The binder covers a largely hydrophobic face of β-strands, bordered by loops and polar side chains, on a cupin type-2 domain-containing protein from Actinomycetes. It is a 72-residue minibinder that lays two helices across this surface. All structures and binding outcomes here are predictions from modeled complexes, not measurements.

Target sequence: MNDPMSNIRPLGSAEINDFGPAHVHTVTIDLEPGSAGSPPHRHSGPVFGYLLEGELIFELEGEPERVVRAGEAFWEPGGDVIHYQAANNLTDARTVFLAVMVCAPGKEMLTYVTDEELSERAHLRHPRPA

Starting binder sequence: SDDDDDNLRARIIVRDPETGKEIVFEAEAPTLEELIADLMQQAALSIALQASREEQERLFKQFMEALKEALQ

Folding the sequences together gives this model.
Amino acid sequence: MNDPMSNIRPLGSAEINDFGPAHVHTVTIDLEPGSAGSPPHRHSGPVFGYLLEGELIFELEGEPERVVRAGEAFWEPGGDVIHYQAANNLTDARTVFLAVMVCAPGKEMLTYVTDEELSERAHLRHPRPA
Amino acid sequence: SDDDDDNLRARIIVRDPETGKEIVFEAEAPTLEELIADLMQQAALSIALQASREEQERLFKQFMEALKEALQ
């Protein structure tokens, strides 16, 4: 069974004291060709992303999906905002991106959202083309 | 010593056009991936201390523009 986080390589970490203790994870994430990436999830704090290779389908709750390509970046506010898609847009090549995740004290890098909550919050998702 | 001669180096200046504040990030690393990761971590730490989510996104966009220029 493949864990969506199994291809994560830690590059560094730091602690921040200005708004209470925080744990910062700097990682790379490698997505196989055609990978759907992580299921819908949340982050307790902001995420700062940079595409090293390939093309990422990126979608946050309330915003249209977009493709982020090598040399481009993305930002997530964290908190209650759902990150719907982080999928490899390529069917024949890998996508690799760097993520710096600023996590609230005692929180995981991400938490998955249940199907029940996705249904309850579906009205907040940006309308998708037919 | 000689190992330091092979390192990649970058200096990134982020200027907030709303306030005129400047933040300077510098890094040195043996690979491009490590250089980008170091600069990104420094930027994330600095920007996460900003007050609003809107301000964070704006500053990160400025950082990314400067990074792109530095990597040319």

Each candidate mutates the best design so far, initially the starting binder, and is compared with it.

## Candidate 1

Leu45Ile + Phe60Leu + Leu71Phe gives a large predicted loss. In the binder's second helix, Leu60 keeps target Phe48 and Trp75 but no longer reaches Ala73, suggesting that it fills this aromatic patch less well. Binder positions 45 and 71 keep their partners, and no mutation is isolated as the cause.

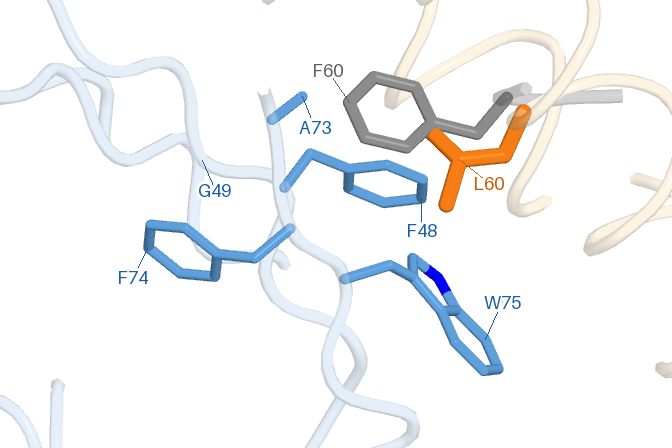
Phe60Leu near target Phe48, Ala73 and Trp75, with the old side chain gray, the new one orange and target residues blue. Dashes in these pictures mark polar contacts in a single prediction; the text counts only contacts that most of the models share.

## Candidate 2

Leu45Ile alone yields a predicted gain and is carried forward. This first-helix residue touches target Ile16 and Val24 before and after, so the contacts do not explain the gain, though isoleucine's branching may fit better. Candidate 1's loss probably comes from its other mutations.

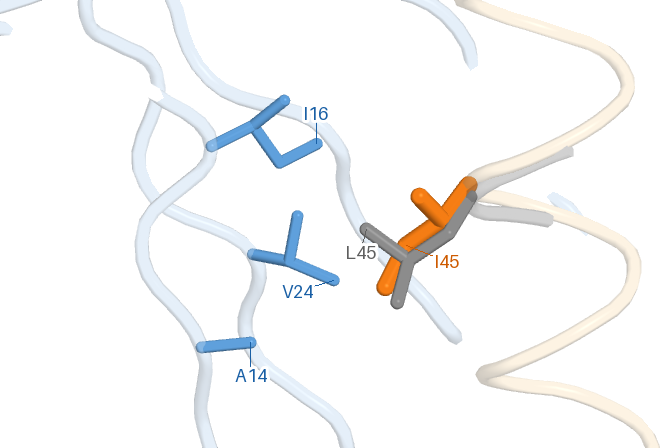
Leu45Ile beside target Ala14, Ile16 and Val24.

## Candidate 3

With Ala44Trp + Glu57Lys + Phe60Ile, the predicted loss is large. Binder Trp44 extends beyond target Phe48 and Val100 to Val47, Trp75 and Pro46, hydrogen bonding to the proline's backbone. However, neighboring binder Ile47 and Ala48 lose contacts, possibly displaced by its bulk. Ile60 gives up target Ala73, while Lys57 stays against Trp75.

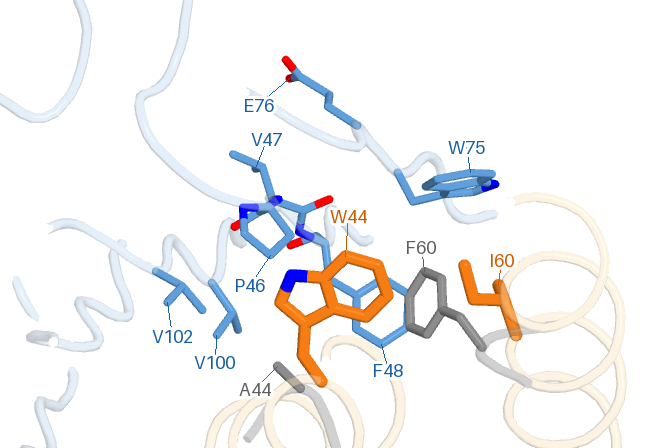
Ala44Trp and Phe60Ile near target Pro46, Phe48, Trp75 and Val100.

## Candidate 4

Leu49Ala leaves predicted binding essentially unchanged and is not kept. Alanine still touches Phe19 in a target loop, so the larger side chain appears dispensable.

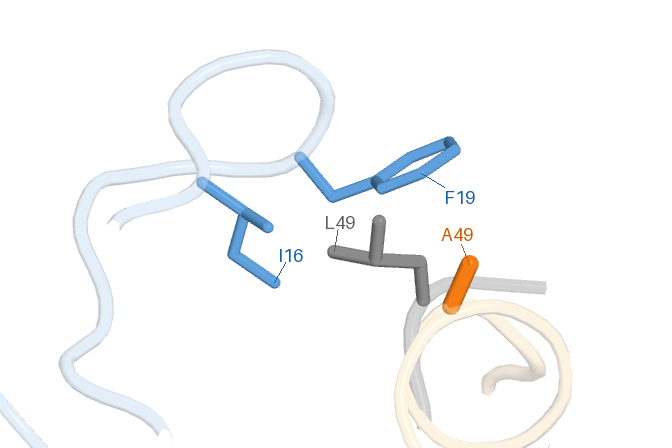
Leu49Ala beside target Ile16 and Phe19.

## Candidate 5

Gln41Leu + Ile45Val + Lys68Glu produces a predicted loss. Binder Leu41 remains against target Val24 but cannot form glutamine's hydrogen bond to Thr26. The shorter Val45 loses target Ile16, and Glu68 drops a marginal contact with Gly71. Any of these could contribute.

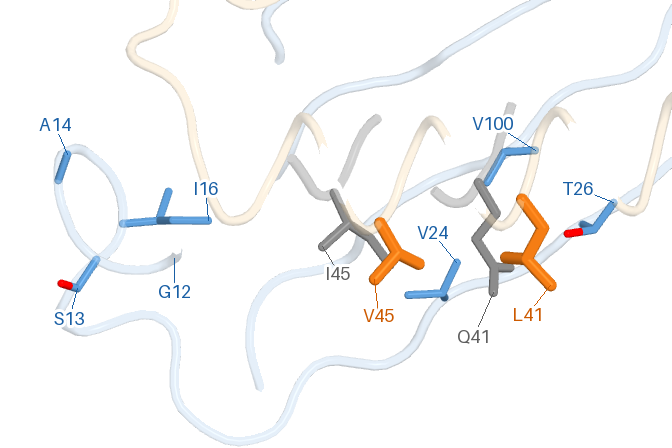
Gln41Leu and Ile45Val near target Ile16, Val24 and Thr26.

## Candidate 6

A large predicted loss follows Gln41Asn + Glu57Tyr + Phe60Trp. Binder Asn41 preserves the hydrogen bond to target Thr26 but loses Val24. Tyr57 stays on target Trp75, and Trp60 adds Phe74 to its partners. Binder Arg53 loses its hydrogen bond to the target Gly78 backbone, perhaps because the bulkier rings shift the second helix.

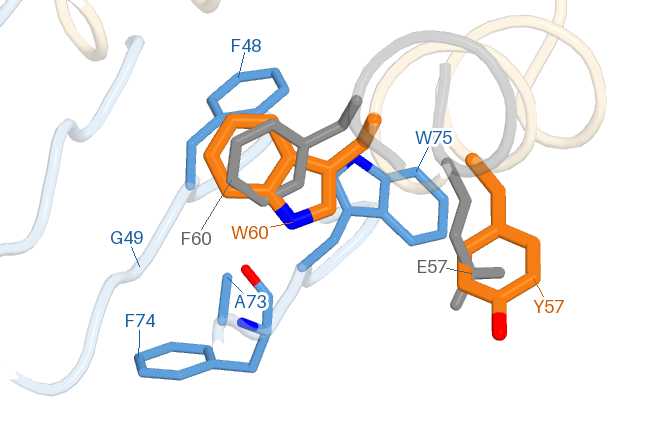
Phe60Trp and Glu57Tyr near target Phe48, Phe74 and Trp75.

## Candidate 7

Gln41Ile + Ile47Phe + Glu57Gly results in a large predicted loss. Binder Ile41 replaces the hydrogen bond to target Thr26 with nonpolar contacts to Thr26 and Val100, while Phe47 retains target Phe48. Gly57 only grazes target Trp75, and glycine may also destabilize the helix.

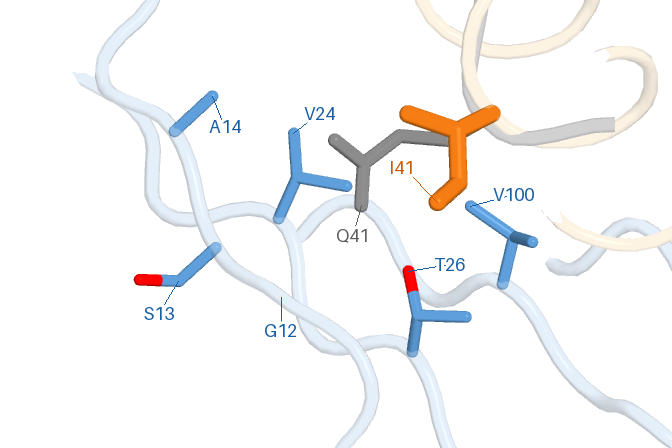
Gln41Ile near target Val24, Thr26 and Val100.

## Candidate 8

Leu49Ala + Glu57Lys + Met64Ala brings a predicted gain, and all three are carried forward. Binder Lys57 keeps target Trp75 and forms a salt bridge with Glu63, a charge that glutamate would repel. Ala64 leaves target Tyr50 and scarcely reaches Ala73, while Ala49 keeps Phe19.

Since Leu49Ala alone is neutral, the new charge pair or the smaller residue at 64 plausibly helps, but neither is isolated. Lys57 makes no such bridge in candidate 3, so its effect may depend on its surroundings.

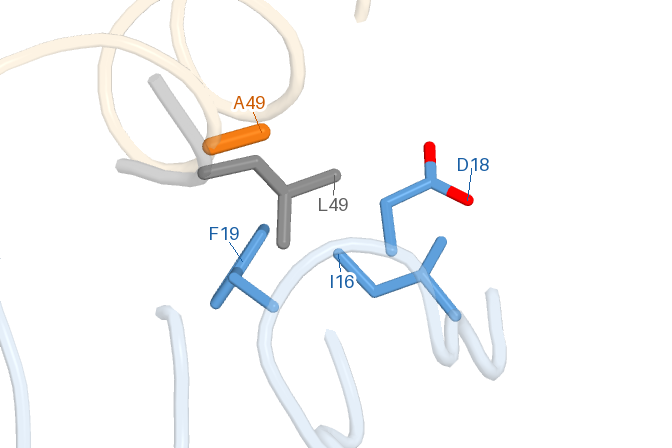
Leu49Ala beside target Ile16, Asp18 and Phe19.

## Candidate 9

For Ala48Leu + Ala49Asn + Leu67Phe, the outcome is a large predicted loss. Binder Leu48 trades target Phe19 and Phe48 for Val102, suggesting that it cannot sit where alanine does. Asn49 and Phe67 retain target Phe19 and Tyr50, respectively.

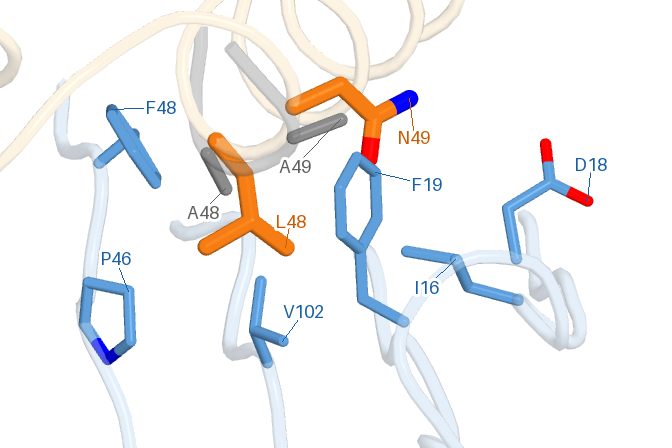
Ala48Leu and Ala49Asn near target Phe19, Phe48 and Val102.

## Candidate 10

Ala37Leu + Gln41Met + Phe60Tyr leads to a large predicted loss. Binder Leu37 rests against target Thr26, but Met41 loses the hydrogen bond there. Tyr60 keeps the ring's contacts and hydrogen bonds to the target Gly49 backbone. Meanwhile, binder Ile36, Met40 and Ile45 each lose a hydrophobic partner, suggesting a poorer seat for the first helix.

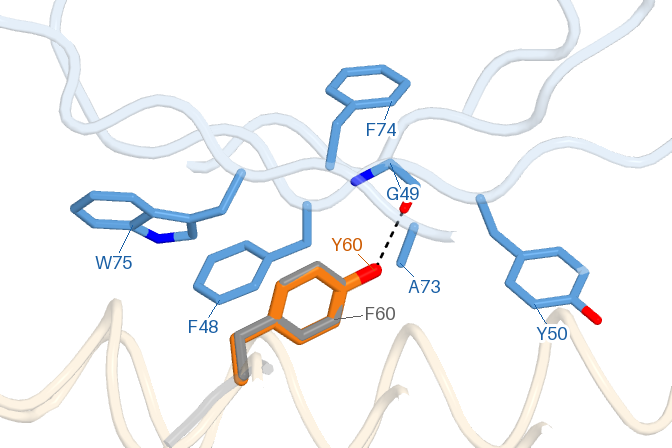
Phe60Tyr near target Phe48, Gly49 and Trp75, with the old binder laid onto the new pose.

## Candidate 11

Met40Leu makes no appreciable predicted difference and is not adopted. Leucine loses target Gly49 but keeps Phe48, Tyr50, Leu98 and Val100, so either hydrophobic side chain appears to suit this central site.

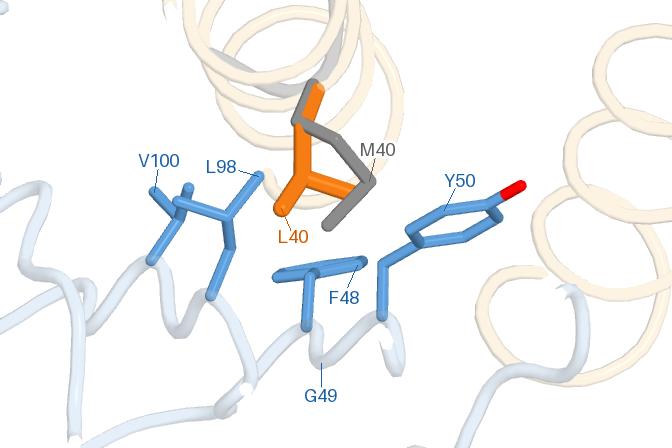
Met40Leu among target Phe48, Gly49, Tyr50, Leu98 and Val100.

## Candidate 12

Ala48Leu + Phe60Met + Leu71Val incurs a large predicted loss. Binder Leu48 again exchanges target Phe48 for Val102, though it keeps Phe19. Met60 loses target Phe74 and Trp75, plausibly for lack of a broad ring, and Val71 has no stable target partner.

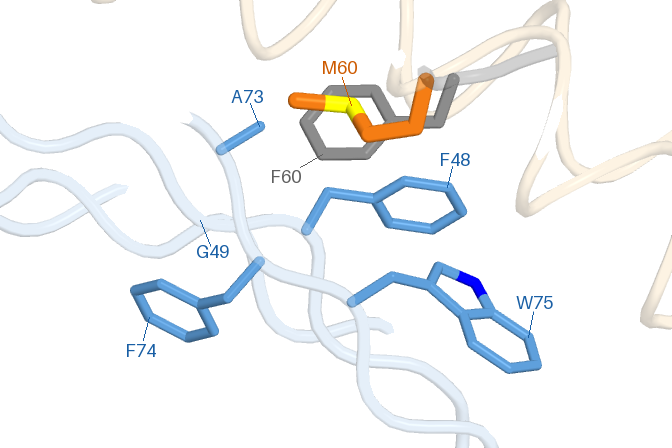
Phe60Met near target Phe48, Ala73, Phe74 and Trp75.

## Candidate 13

The predicted loss from Ala44Val + Ile47Glu + Ala49Arg is large. Binder Arg49 gains a salt bridge with target Asp18, and Val44 keeps alanine's partners. However, Glu47 largely withdraws from target Phe48, and binder Met40 and Ala48 lose that ring too. Added charge or bulk beside it may disrupt the hydrophobic center.

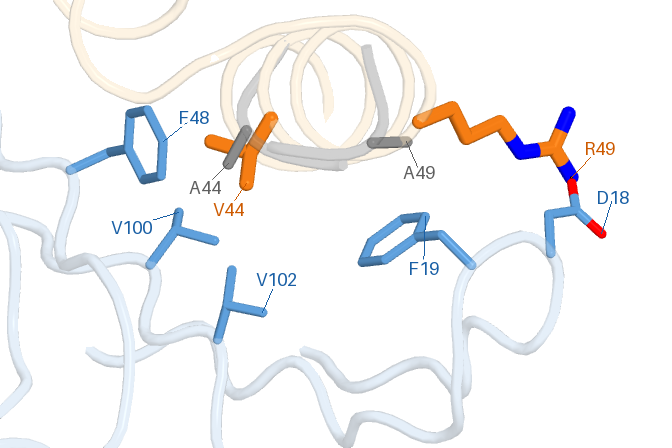
Ala44Val and Ala49Arg near target Asp18, Phe19, Phe48 and Val100.

## Candidate 14

Asp4Ser is predicted to be neutral and is not retained. The position lies in a loop near the binder's N-terminus, where neither side chain makes lasting contact with the target.

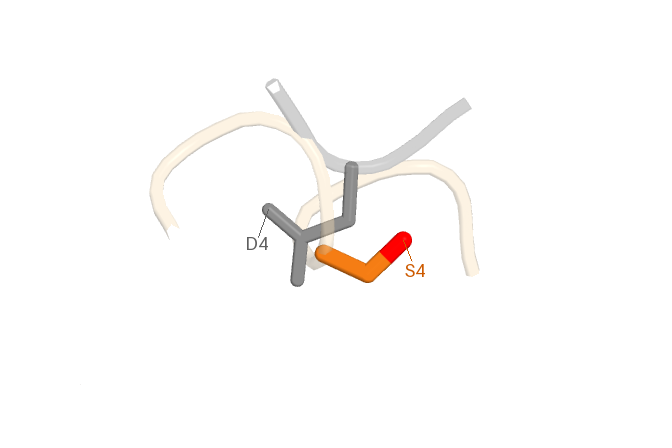
Asp4Ser, with no target residue close enough to be drawn.

## Candidate 15

Ile36Val + Ala49Phe + Leu67Phe shows a large predicted loss. The shorter binder Val36 keeps target Tyr50 but loses Leu52. Phe49 leaves target Phe19 for Ile16, Ala22 and Val102, and binder Ala48 also loses Phe19, suggesting a disturbed fit against that loop. Phe67 remains on target Tyr50.

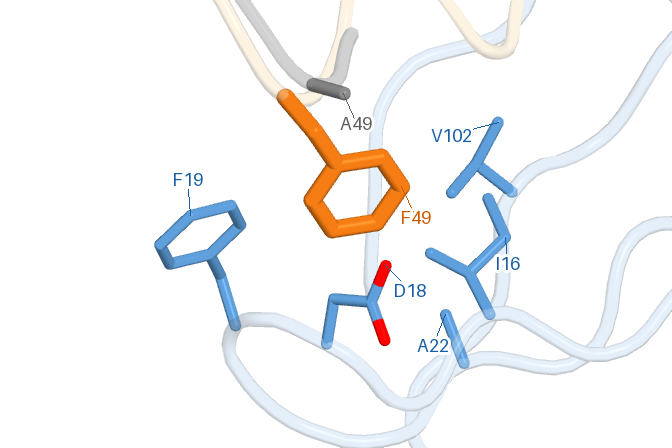
Ala49Phe near target Ile16, Phe19, Ala22 and Val102.

## Candidate 16

Lys68Arg has little predicted effect and is not kept. Both long, positively charged side chains touch target Gly71 at the interface's edge, consistent with a conservative exchange.

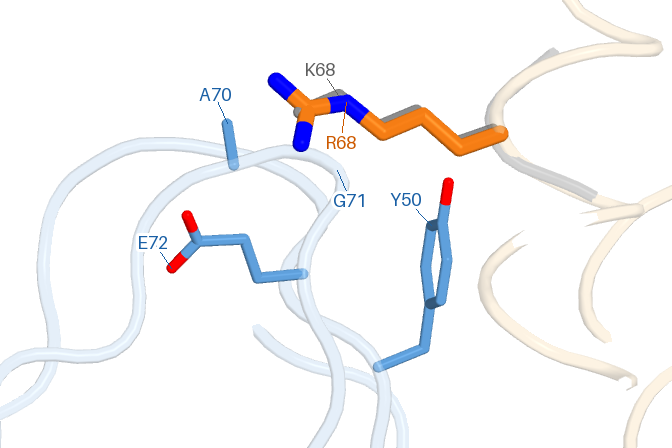
Lys68Arg near target Tyr50, Gly71 and Glu72.

## The best design

Candidate 8 is the best overall, carrying Leu45Ile + Leu49Ala + Glu57Lys + Met64Ala. It shows a predicted gain over the start, and its interface is modeled with confidence.

Final binder sequence: SDDDDDNLRARIIVRDPETGKEIVFEAEAPTLEELIADLMQQAAISIAAQASREEQKRLFKQFAEALKEALQ

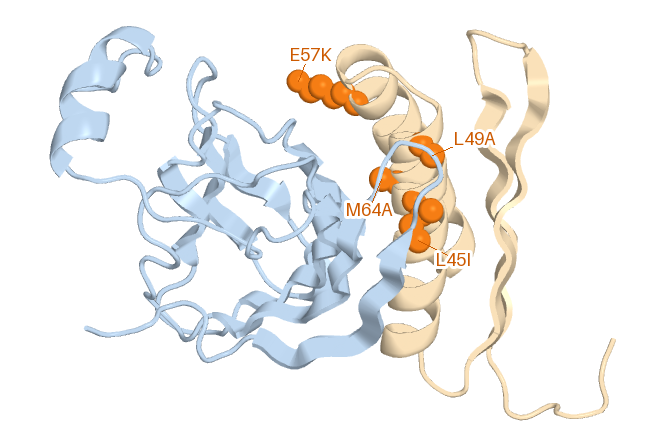
The final complex, with the target pale blue, the binder pale orange and side chains that differ from the start as orange spheres.

## What the target wants

The predictions favor hydrophobic coverage of target Phe48, Tyr50, Trp75 and Val100. Binder position 40 takes methionine or leucine, supported by Ile36, Ile47 and Leu67, with small alanines at 44 and 48 and phenylalanine at 60. At binder position 45, isoleucine is favored over leucine against target Ile16 and Val24, while alanine suffices at 49 and, in the final combination, at 64.

Around this center, the favored model pairs binder Glu33 with target Arg9 and binder Lys57 with target Glu63. Binder Gln41 hydrogen bonds to target Thr26, and binder Arg53 to the target Pro77 backbone.

The predictions argue against enlarging binder Ala44 or Ala48, replacing Gln41 or Phe60, or placing phenylalanine at 67. Every candidate doing so shows a predicted loss, although each carries several mutations, so individual blame remains an inference. An added hydrogen bond or salt bridge does not appear to compensate for disturbing the hydrophobic fit.